Substitutions in a nanobody designed against a Bacillaceae polyketide cyclase/dehydrase

The target was a polyketide cyclase/dehydrase from Bacillaceae, possibly a single domain of the protein. The site combined strands, adjoining loops and a helix.

Target sequence: MKFCFELLVNTSPEKVWKLYADVNRWYQWDSKLKKITLEGNFSIGSTGTIEVESQPLVPYEIVNVQENKSFCTKTTIPSFGEIYFNHEITKVYEKCTIKHTVELKDGKANEHSINLLKNLFSDVPKAVLSIKELVEN

Starting nanobody sequence: QVQLVESGGGLVQPGGSLRLSCAASGFRLLFYDMYWVRQAPGKGPEWLSHMDALTGDTKYTDSVKGRFTISRDNAKNTLYLQMNSLKPDDTAVYYCVAVPIFDPDLKYWGQGTQVTVSS

The predicted pose of the binder on its target:
Amino acid sequence: MKFCFELLVNTSPEKVWKLYADVNRWYQWDSKLKKITLEGNFSIGSTGTIEVESQPLVPYEIVNVQENKSFCTKTTIPSFGEIYFNHEITKVYEKCTIKHTVELKDGKANEHSINLLKNLFSDVPKAVLSIKELVEN
Amino acid sequence: QVQLVESGGGLVQPGGSLRLSCAASGFRLLFYDMYWVRQAPGKGPEWLSHMDALTGDTKYTDSVKGRFTISRDNAKNTLYLQMNSLKPDDTAVYYCVAVPIFDPDLKYWGQGTQVTVSS
């Protein structure tokens, strides 16, 4: 199961990518972010932690990186499933769309796991809008 | 920060009932596996009950099974322990413990509340 939010942005994919590829810039568009770390480069297999307001500290792994196009992180819930946070930039003529997706894989869908995923997604539309505002001035 | 505050302890006669509350702040219970643990004088901690965050399943140790009921209220961000048919052997300090679903090596403890079962 998944939630996504997509928005057309009047910018180049490269401008958006600069906000993704340096995790220290995530503070500029994720207003609820308290702390983020990444060990090593912004590349597949690199791990870190993220702490968001009212949520626990979350370990993550980068599982996909396509420069100027997409990246994905994964967080494991031991003995239950995996949550994927996907970020896509799609060029549309002189503009692009930005799509953020939160997906639970291999975990059972029930009222508790749906509520978990809904909570993890709750600030995603605001984050996407903040990216739009930053890159459009 | 994660904070847990237990309440509802006190003195009760054998056969009586109490309901303990554990009020959580700084986080949402939906991200945590929750436990009740008690420690009687001169004994080690006893892990009484567990509530799984993602299934809602409950488990109990044999000494309290059928007498104690764990529950939660997500709107109030509060965990409960309903204790019925209390016995003198239930006398202890009772703690709630929160364990993040993403990192089960971390454990957050409340301050505890005293329960005394005596004539």
């Amino acid at each position: 199961m998944k939630f996504c939010f997509e928005l057309l942005v009047n910018t180049s994919p490269e401008k958006v990518w600069k906000l993704y590829a340096d995790v220290n810039r995530w503070y500029q568009w994720d207003s609820k972010l308290k702390k983020i770390t990444l060990e090593g480069n912004f590349s597949i297999g690199s791990t870190g932690t993220i702490e968001v307001e009212s949520q626990p500290l979350v370990p993550y792994e980068i599982v996909n990186v396509q420069e100027n196009k997409s990246f994905c992180t994964k967080t494991t819930i031991p003995s239950f499933g995996e949550i994927y946070f996907n970020h896509e930039i799609t060029k549309v003529y002189e503009k692009c769309t930005i799509k953020h997706t939160v997906e639970l894989k291999d975990g059972k869908a029930n009222e508790h796991s749906i509520n978990l995923l809904k909570n993890l997604f709750s600030d995603v539309p605001k984050a996407v809008l903040s990216i739009k505002e930053l890159v459009e001035n | 920060q994660v904070q847990l505050v237990e309440s509802g302890g006190g003195l009760v006669q054998p056969g009586g009932s109490l309901r303990l509350s554990c009020a959580a702040s700084g986080f949402r219970l939906l991200f945590y596996d929750m436990y009740w643990v008690r420690q009687a004088p001169g004994k080690g901690p006893e892990w009484l009950s567990h509530m799984d965050a993602l299934t809602g399943d409950t488990k109990y140790t044999d000494s309290v099974k059928g007498r104690f009921t764990i529950s939660r209220d997500n709107a109030k961000n509060t965990l409960y322990l309903q204790m019925n048919s209390l016995k003198p052997d239930d006398t202890a300090v009772y703690y709630c413990v929160a364990v993040p679903i993403f990192d089960p090596d971390l454990k957050y403890w409340g301050q505890g509340t005293q329960v005394t079962v005596s004539s």

Residues were numbered sequentially along each chain, without an antibody numbering scheme. All structures and outcomes came from computation, and no affinity was measured. Each round modified the best design so far, termed the incumbent, and was compared with it.

Round 1 introduced Phe27Thr and Leu30Asn in the binder's CDR1. Phe27 had grazed target Ser54, and Leu30 had rested against target Leu116 and Asn119. When the pair was modeled, the stability of the complex was essentially unaffected, and the starting design remained the incumbent. Both new residues made only light contacts, suggesting that neither original side chain was indispensable at this stage.

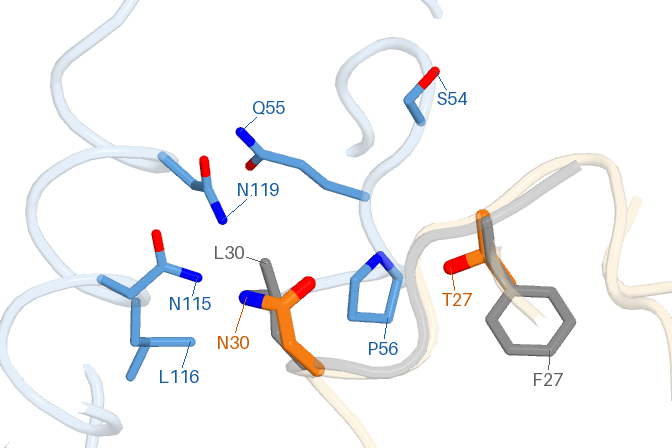
Phe27Thr and Leu30Asn near target Ser54, Pro56, Leu116 and Asn119, with old side chains gray, new ones orange and target residues blue. Dashes in these pictures mark polar contacts in a single prediction; only those that persist from model to model count as bonds in the text.

Round 2 combined Phe27Trp with Ile101Thr in CDR3, where Ile101 had contacted target Ile77 and Leu116. The pair was predicted to make binding far weaker and was discarded. No reliable binding geometry emerged. Polar threonine may have suited those aliphatic partners poorly, but tryptophan could also have been responsible.

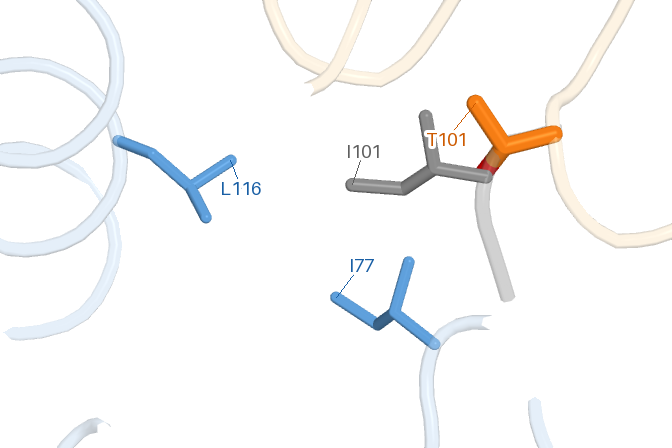
Ile101Thr beside target Ile77 and Leu116.

Round 3 tested Arg28Lys in CDR1 and Asp103Thr in CDR3. Arg28 had brushed target Ser54 and Asn119, while Asp103 had no persistent contact. The variant was likely a better binder and became the incumbent. Lys28 lay against Ser54, formed a backbone-to-backbone hydrogen bond with it and also hydrogen-bonded to Asn119. Thr103 met target Pro59, plausibly a better partner for threonine than for a carboxylate. Either substitution could have supplied the gain.

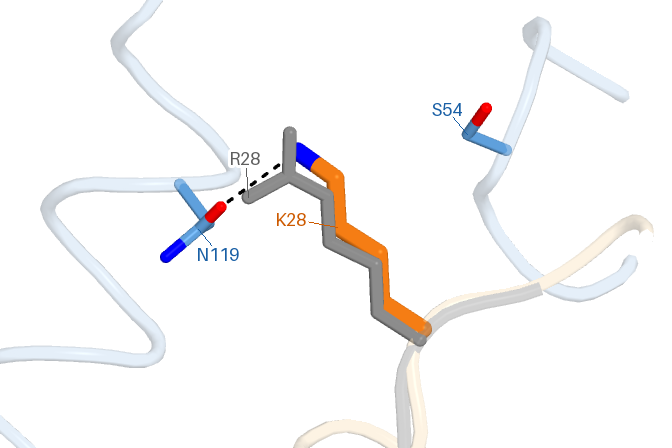
Arg28Lys beside target Ser54 and Asn119.

Round 4 made Thr55Ser in CDR2, at a residue lightly touching target Asn110 and His112. Predicted affinity held roughly steady, and the incumbent stood. Serine kept the same marginal contacts, so the threonine methyl group apparently contributed little.

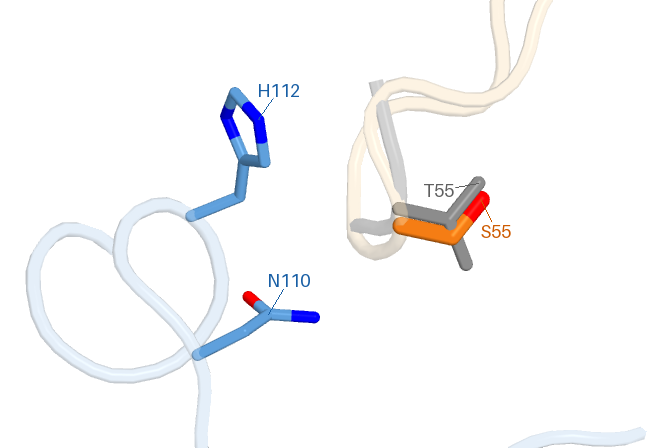
Thr55Ser near target Asn110 and His112.

Round 5 introduced Tyr32Asp in CDR1, replacing a ring that lay against target Pro56. The modeled complex was destabilized, and tyrosine was retained. Asp32 made no lasting contact, probably because a short, charged side chain could not reproduce the favorable contact between an aromatic ring and proline.

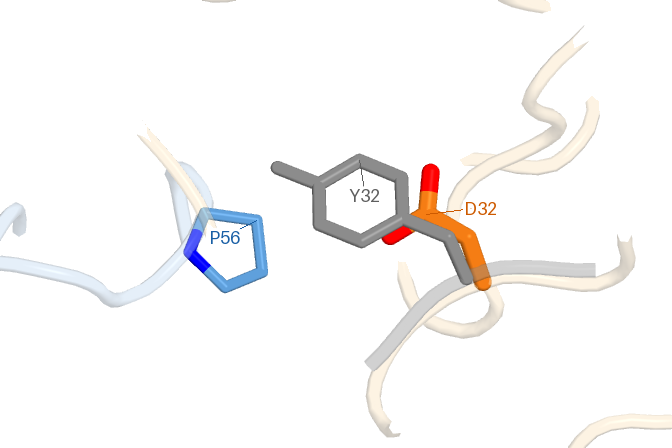
Tyr32Asp beside target Pro56.

Round 6 paired Phe27Trp, at the position grazing target Ser54, with Leu54Phe in CDR2. Binder Leu54 had nestled against target Ile77, Phe80 and Leu116, its backbone hydrogen-bonded to Asn110. Binding was expected to be far weaker, and neither substitution was kept. Phe54 preserved those interactions and reached target Ser113, while Trp27 leaned on target Ser54, so the contacts did not explain the loss. Phe27Trp had now appeared in two poor variants, though never alone.

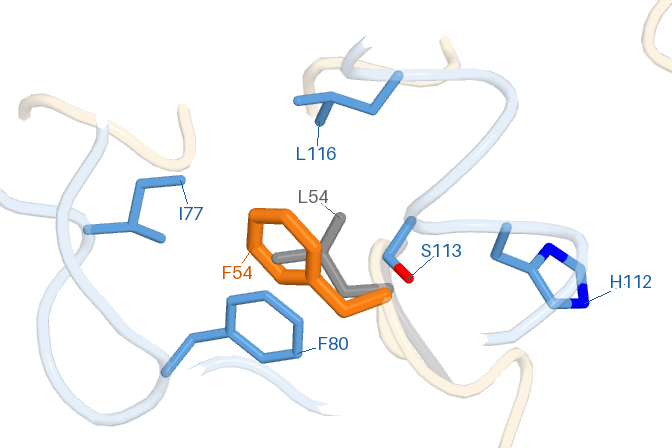
Leu54Phe among target Ile77, Phe80, Ser113 and Leu116.

Round 7 combined Gly26Gln and Leu30Trp in CDR1. Gly26 had skimmed target Ser54, and Leu30 had contacted target Leu116 and Asn119. The variant was likely a far poorer binder and was dropped. Gln26 remained peripheral, Trp30 kept Asn119 but lost Leu116, and the hydrogen bond from binder Lys28 to Asn119 disappeared. The bulky indole may have unsettled the loop against the helix, although its effect was not isolated.

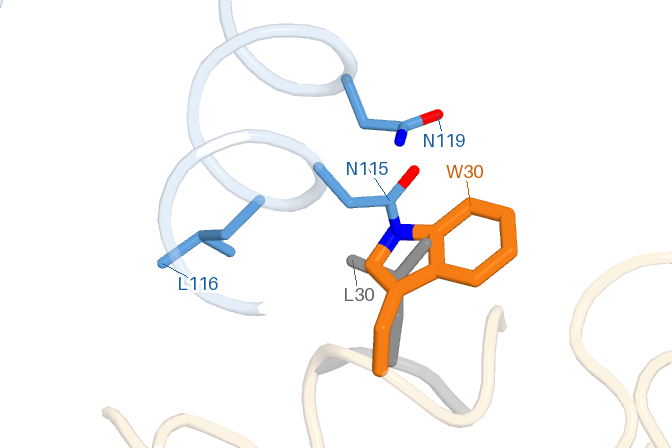
Leu30Trp beside target Asn115, Leu116 and Asn119.

Round 8 tested Lys28Arg and Thr103Asn. Lys28 had engaged target Ser54 and Asn119, and Thr103 had contacted target Pro59. Predicted affinity went down, leaving the incumbent in place. Arg28 kept only the backbone hydrogen bond to Ser54, and Asn103 lost Pro59. This supported the value of the round 3 pair without separating its members.

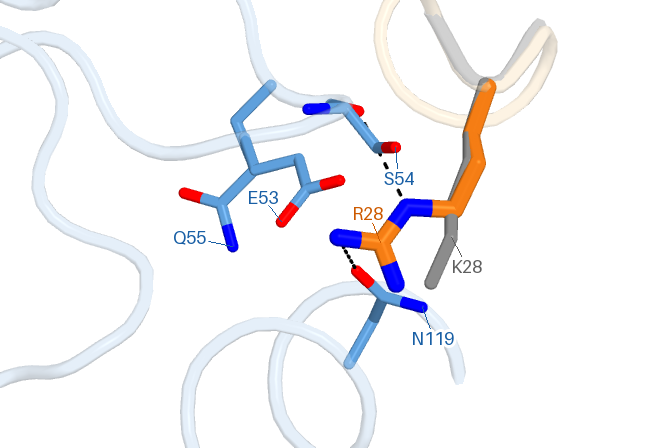
Lys28Arg near target Ser54, Gln55 and Asn119.

Round 9 introduced Leu30Ile and Phe31Leu in CDR1. Leu30 had met target Leu116 and Asn119, while Phe31 had spanned target Gln55, Pro56, Leu116 and Leu120. The modeled complex was strongly destabilized, and the pair was rejected. Ile30 lost Leu116, and Leu31 lost Pro56 and Leu120. Elsewhere in the binder, Lys28 lost its bond to Asn119 and Phe102 left Pro56. Branching near the backbone at position 30, a smaller side chain at 31, or both may have loosened the fit.

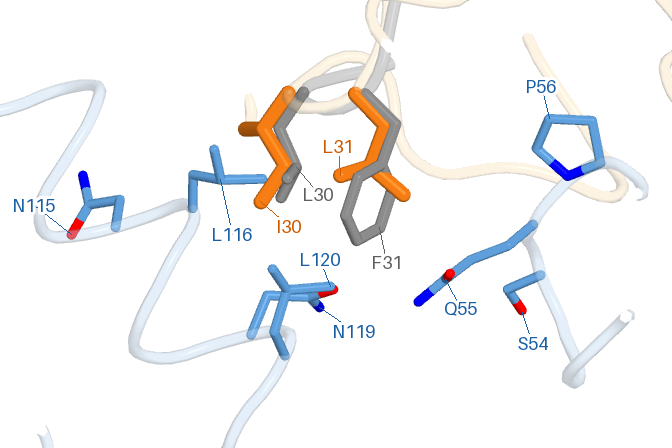
Leu30Ile and Phe31Leu near target Gln55, Pro56, Leu116, Asn119 and Leu120.

Round 10 combined Asp52Pro and Thr55Ser in CDR2. Asp52 had no persistent target contact, and Thr55 had brushed target Asn110 and His112. The pair was predicted to make binding tighter, and this variant became the incumbent. Pro52 also made no stable contact, and Ser55 only grazed His112. Because Thr55Ser alone had been neutral, the gain probably depended on proline, perhaps through stiffening of the loop or removal of a charge.

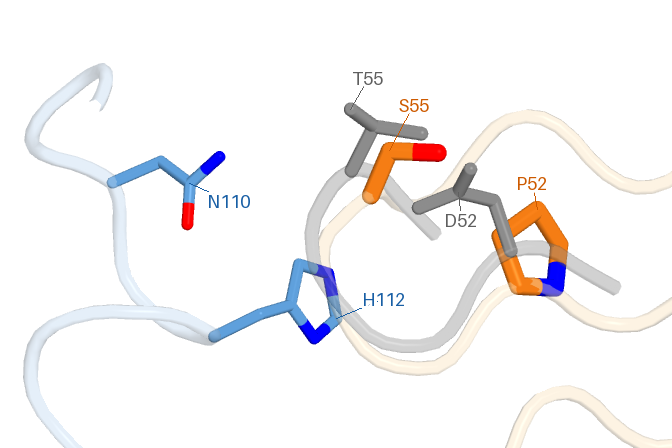
Asp52Pro and Thr55Ser, shown with target Asn110 and His112.

Round 11 made Gly26Ile, at a residue only marginally in contact with target Ser54. The variant was likely a better binder and replaced the incumbent. Ile26 stayed peripheral, but neighboring Phe27 now settled against target Ser54, Gln55 and Pro56. The benefit therefore seemed indirect, with isoleucine favoring a loop shape that presented the ring to the target.

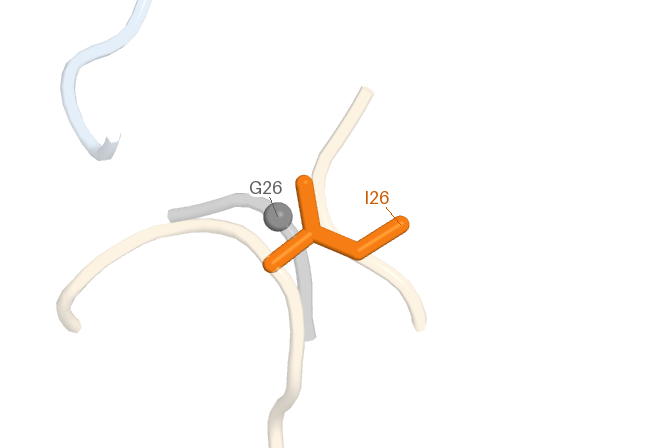
Gly26Ile, with no target residue close enough to be drawn.

Round 12 paired Ile26Gly with Asp57Ser in CDR2. Ile26 had skimmed target Ser54, and Asp57 had no steady partner. Predicted affinity fell, and the incumbent was kept. Ser57 likewise found no partner. Binder Phe27 lost its hold on target Ser54, Gln55 and Pro56, although Phe31 gained target Asn119 and Phe102 gained target Ile83. This fitted the proposed role of Ile26, without excluding an effect of Asp57Ser.

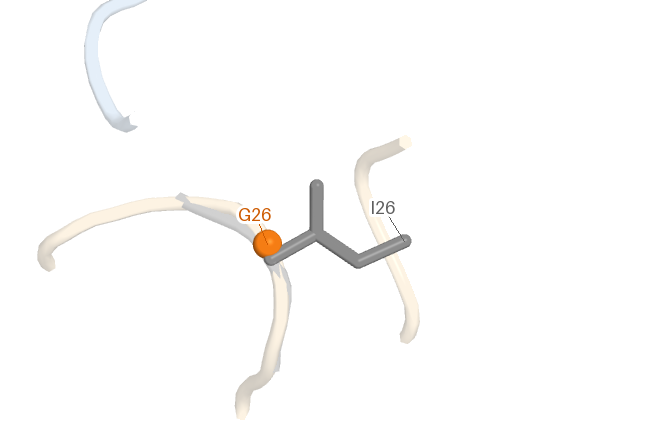
Ile26Gly, with no target residue near enough to be shown.

Round 13 tested Ser55Leu and, in CDR3, Pro104Ala. Ser55 had lightly touched target Asn110 and His112, and Pro104 had rested on target Pro78. The modeled complex was strongly destabilized, and both substitutions were discarded. Leu55 reached target Phe80 and Lys108, and binder Leu54 gained His112, but Ala104 lost Pro78. Removing proline may have cost both a contact and loop rigidity, or the larger leucine may have shifted CDR2 unfavorably.

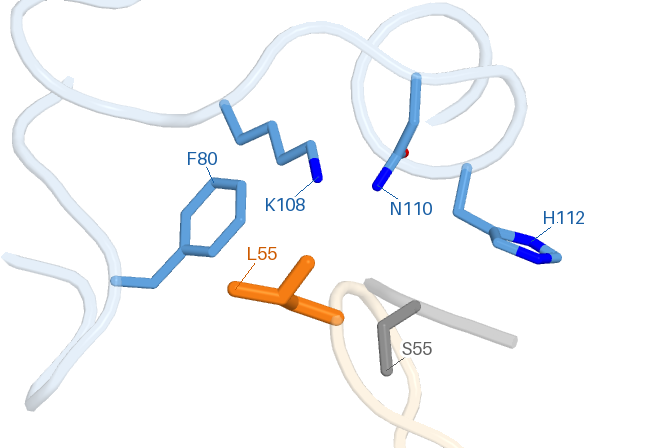
Ser55Leu near target Phe80, Lys108, Asn110 and His112.

Round 14 introduced Phe102Met in CDR3, where the ring had contacted target Pro56, Val58, Thr75 and Ile77. Binding was expected to be weaker, so phenylalanine stayed. Met102 retained the strand contacts but lost Pro56, suggesting that a flexible chain covered this largely nonpolar patch less well than a broad ring.

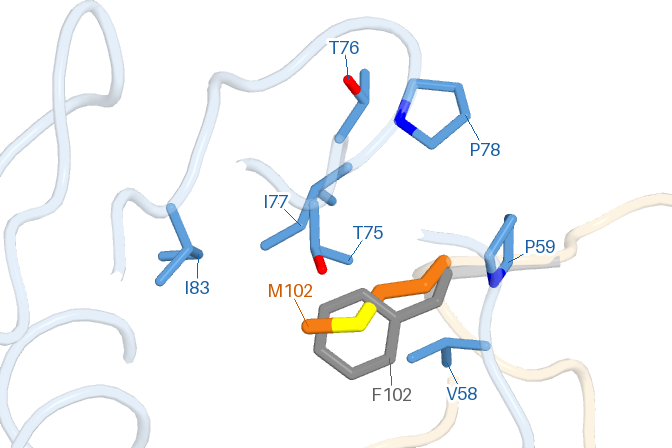
Phe102Met among target Val58, Thr75 and Ile77.

Round 15 combined Phe27Leu and Leu54Ser. Phe27 had lain along target Ser54, Gln55 and Pro56, while binder Leu54 had contacted target Ile77, Phe80 and Leu116 and bonded to Asn110. The variant was likely a far poorer binder and was not adopted. Leu27 disengaged, the new serine contacted only Phe80 and His112, and binder Lys28 lost its backbone bond to target Ser54. New interactions from binder Phe31 to Asn119 and from the binder Ala53 backbone to His112 apparently could not offset the lost nonpolar contact.

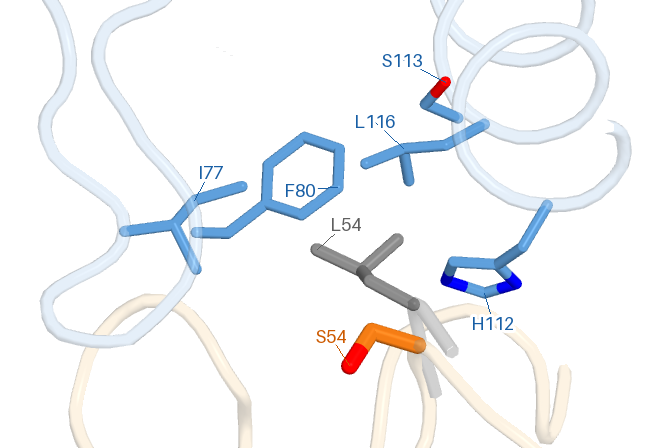
Leu54Ser near target Ile77, Phe80, His112 and Leu116.

The best design was the round 11 variant, carrying Gly26Ile, Arg28Lys, Asp52Pro, Thr55Ser and Asp103Thr. It was predicted to bind far better than the starting nanobody, and its interface was modeled with confidence.

Final sequence: QVQLVESGGGLVQPGGSLRLSCAASIFKLLFYDMYWVRQAPGKGPEWLSHMPALSGDTKYTDSVKGRFTISRDNAKNTLYLQMNSLKPDDTAVYYCVAVPIFTPDLKYWGQGTQVTVSS

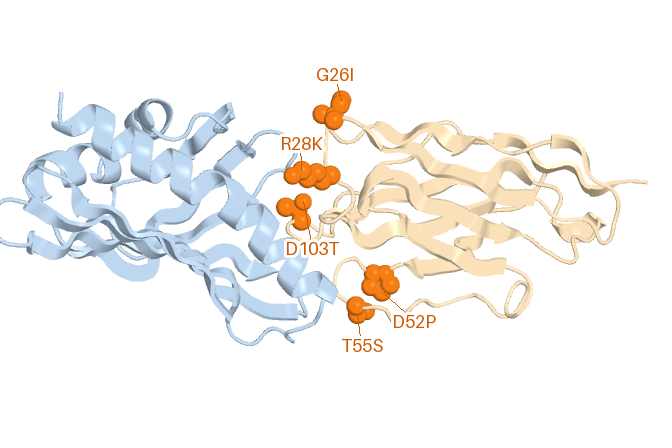
The final complex, with the target pale blue, the binder pale orange and side chains that differ from the start as orange spheres.

Overall, the predictions favored aromatic binder residues around target Pro56: Phe27, Phe31, Tyr32 and Phe102, with single substitutions directly supporting the last two. They favored aliphatic Leu54 and Ile101 against target Ile77 and Leu116, and Pro104 against target Pro78, although these were only changed in pairs. Lys28, bonding to target Ser54 and Asn119, was preferred together with Thr103 against target Pro59. Ile26 and probably Pro52 appeared to help by shaping their loops. Position 30 accommodated leucine or, alongside Thr27, asparagine, and position 55 accepted serine or threonine. The predictions argued against aspartate at 32 and methionine at 102. On paired evidence only, they also disfavored tryptophan at 27 or 30, isoleucine at 30, leucine at 27, 31 or 55, phenylalanine or serine at 54, threonine at 101 and alanine at 104.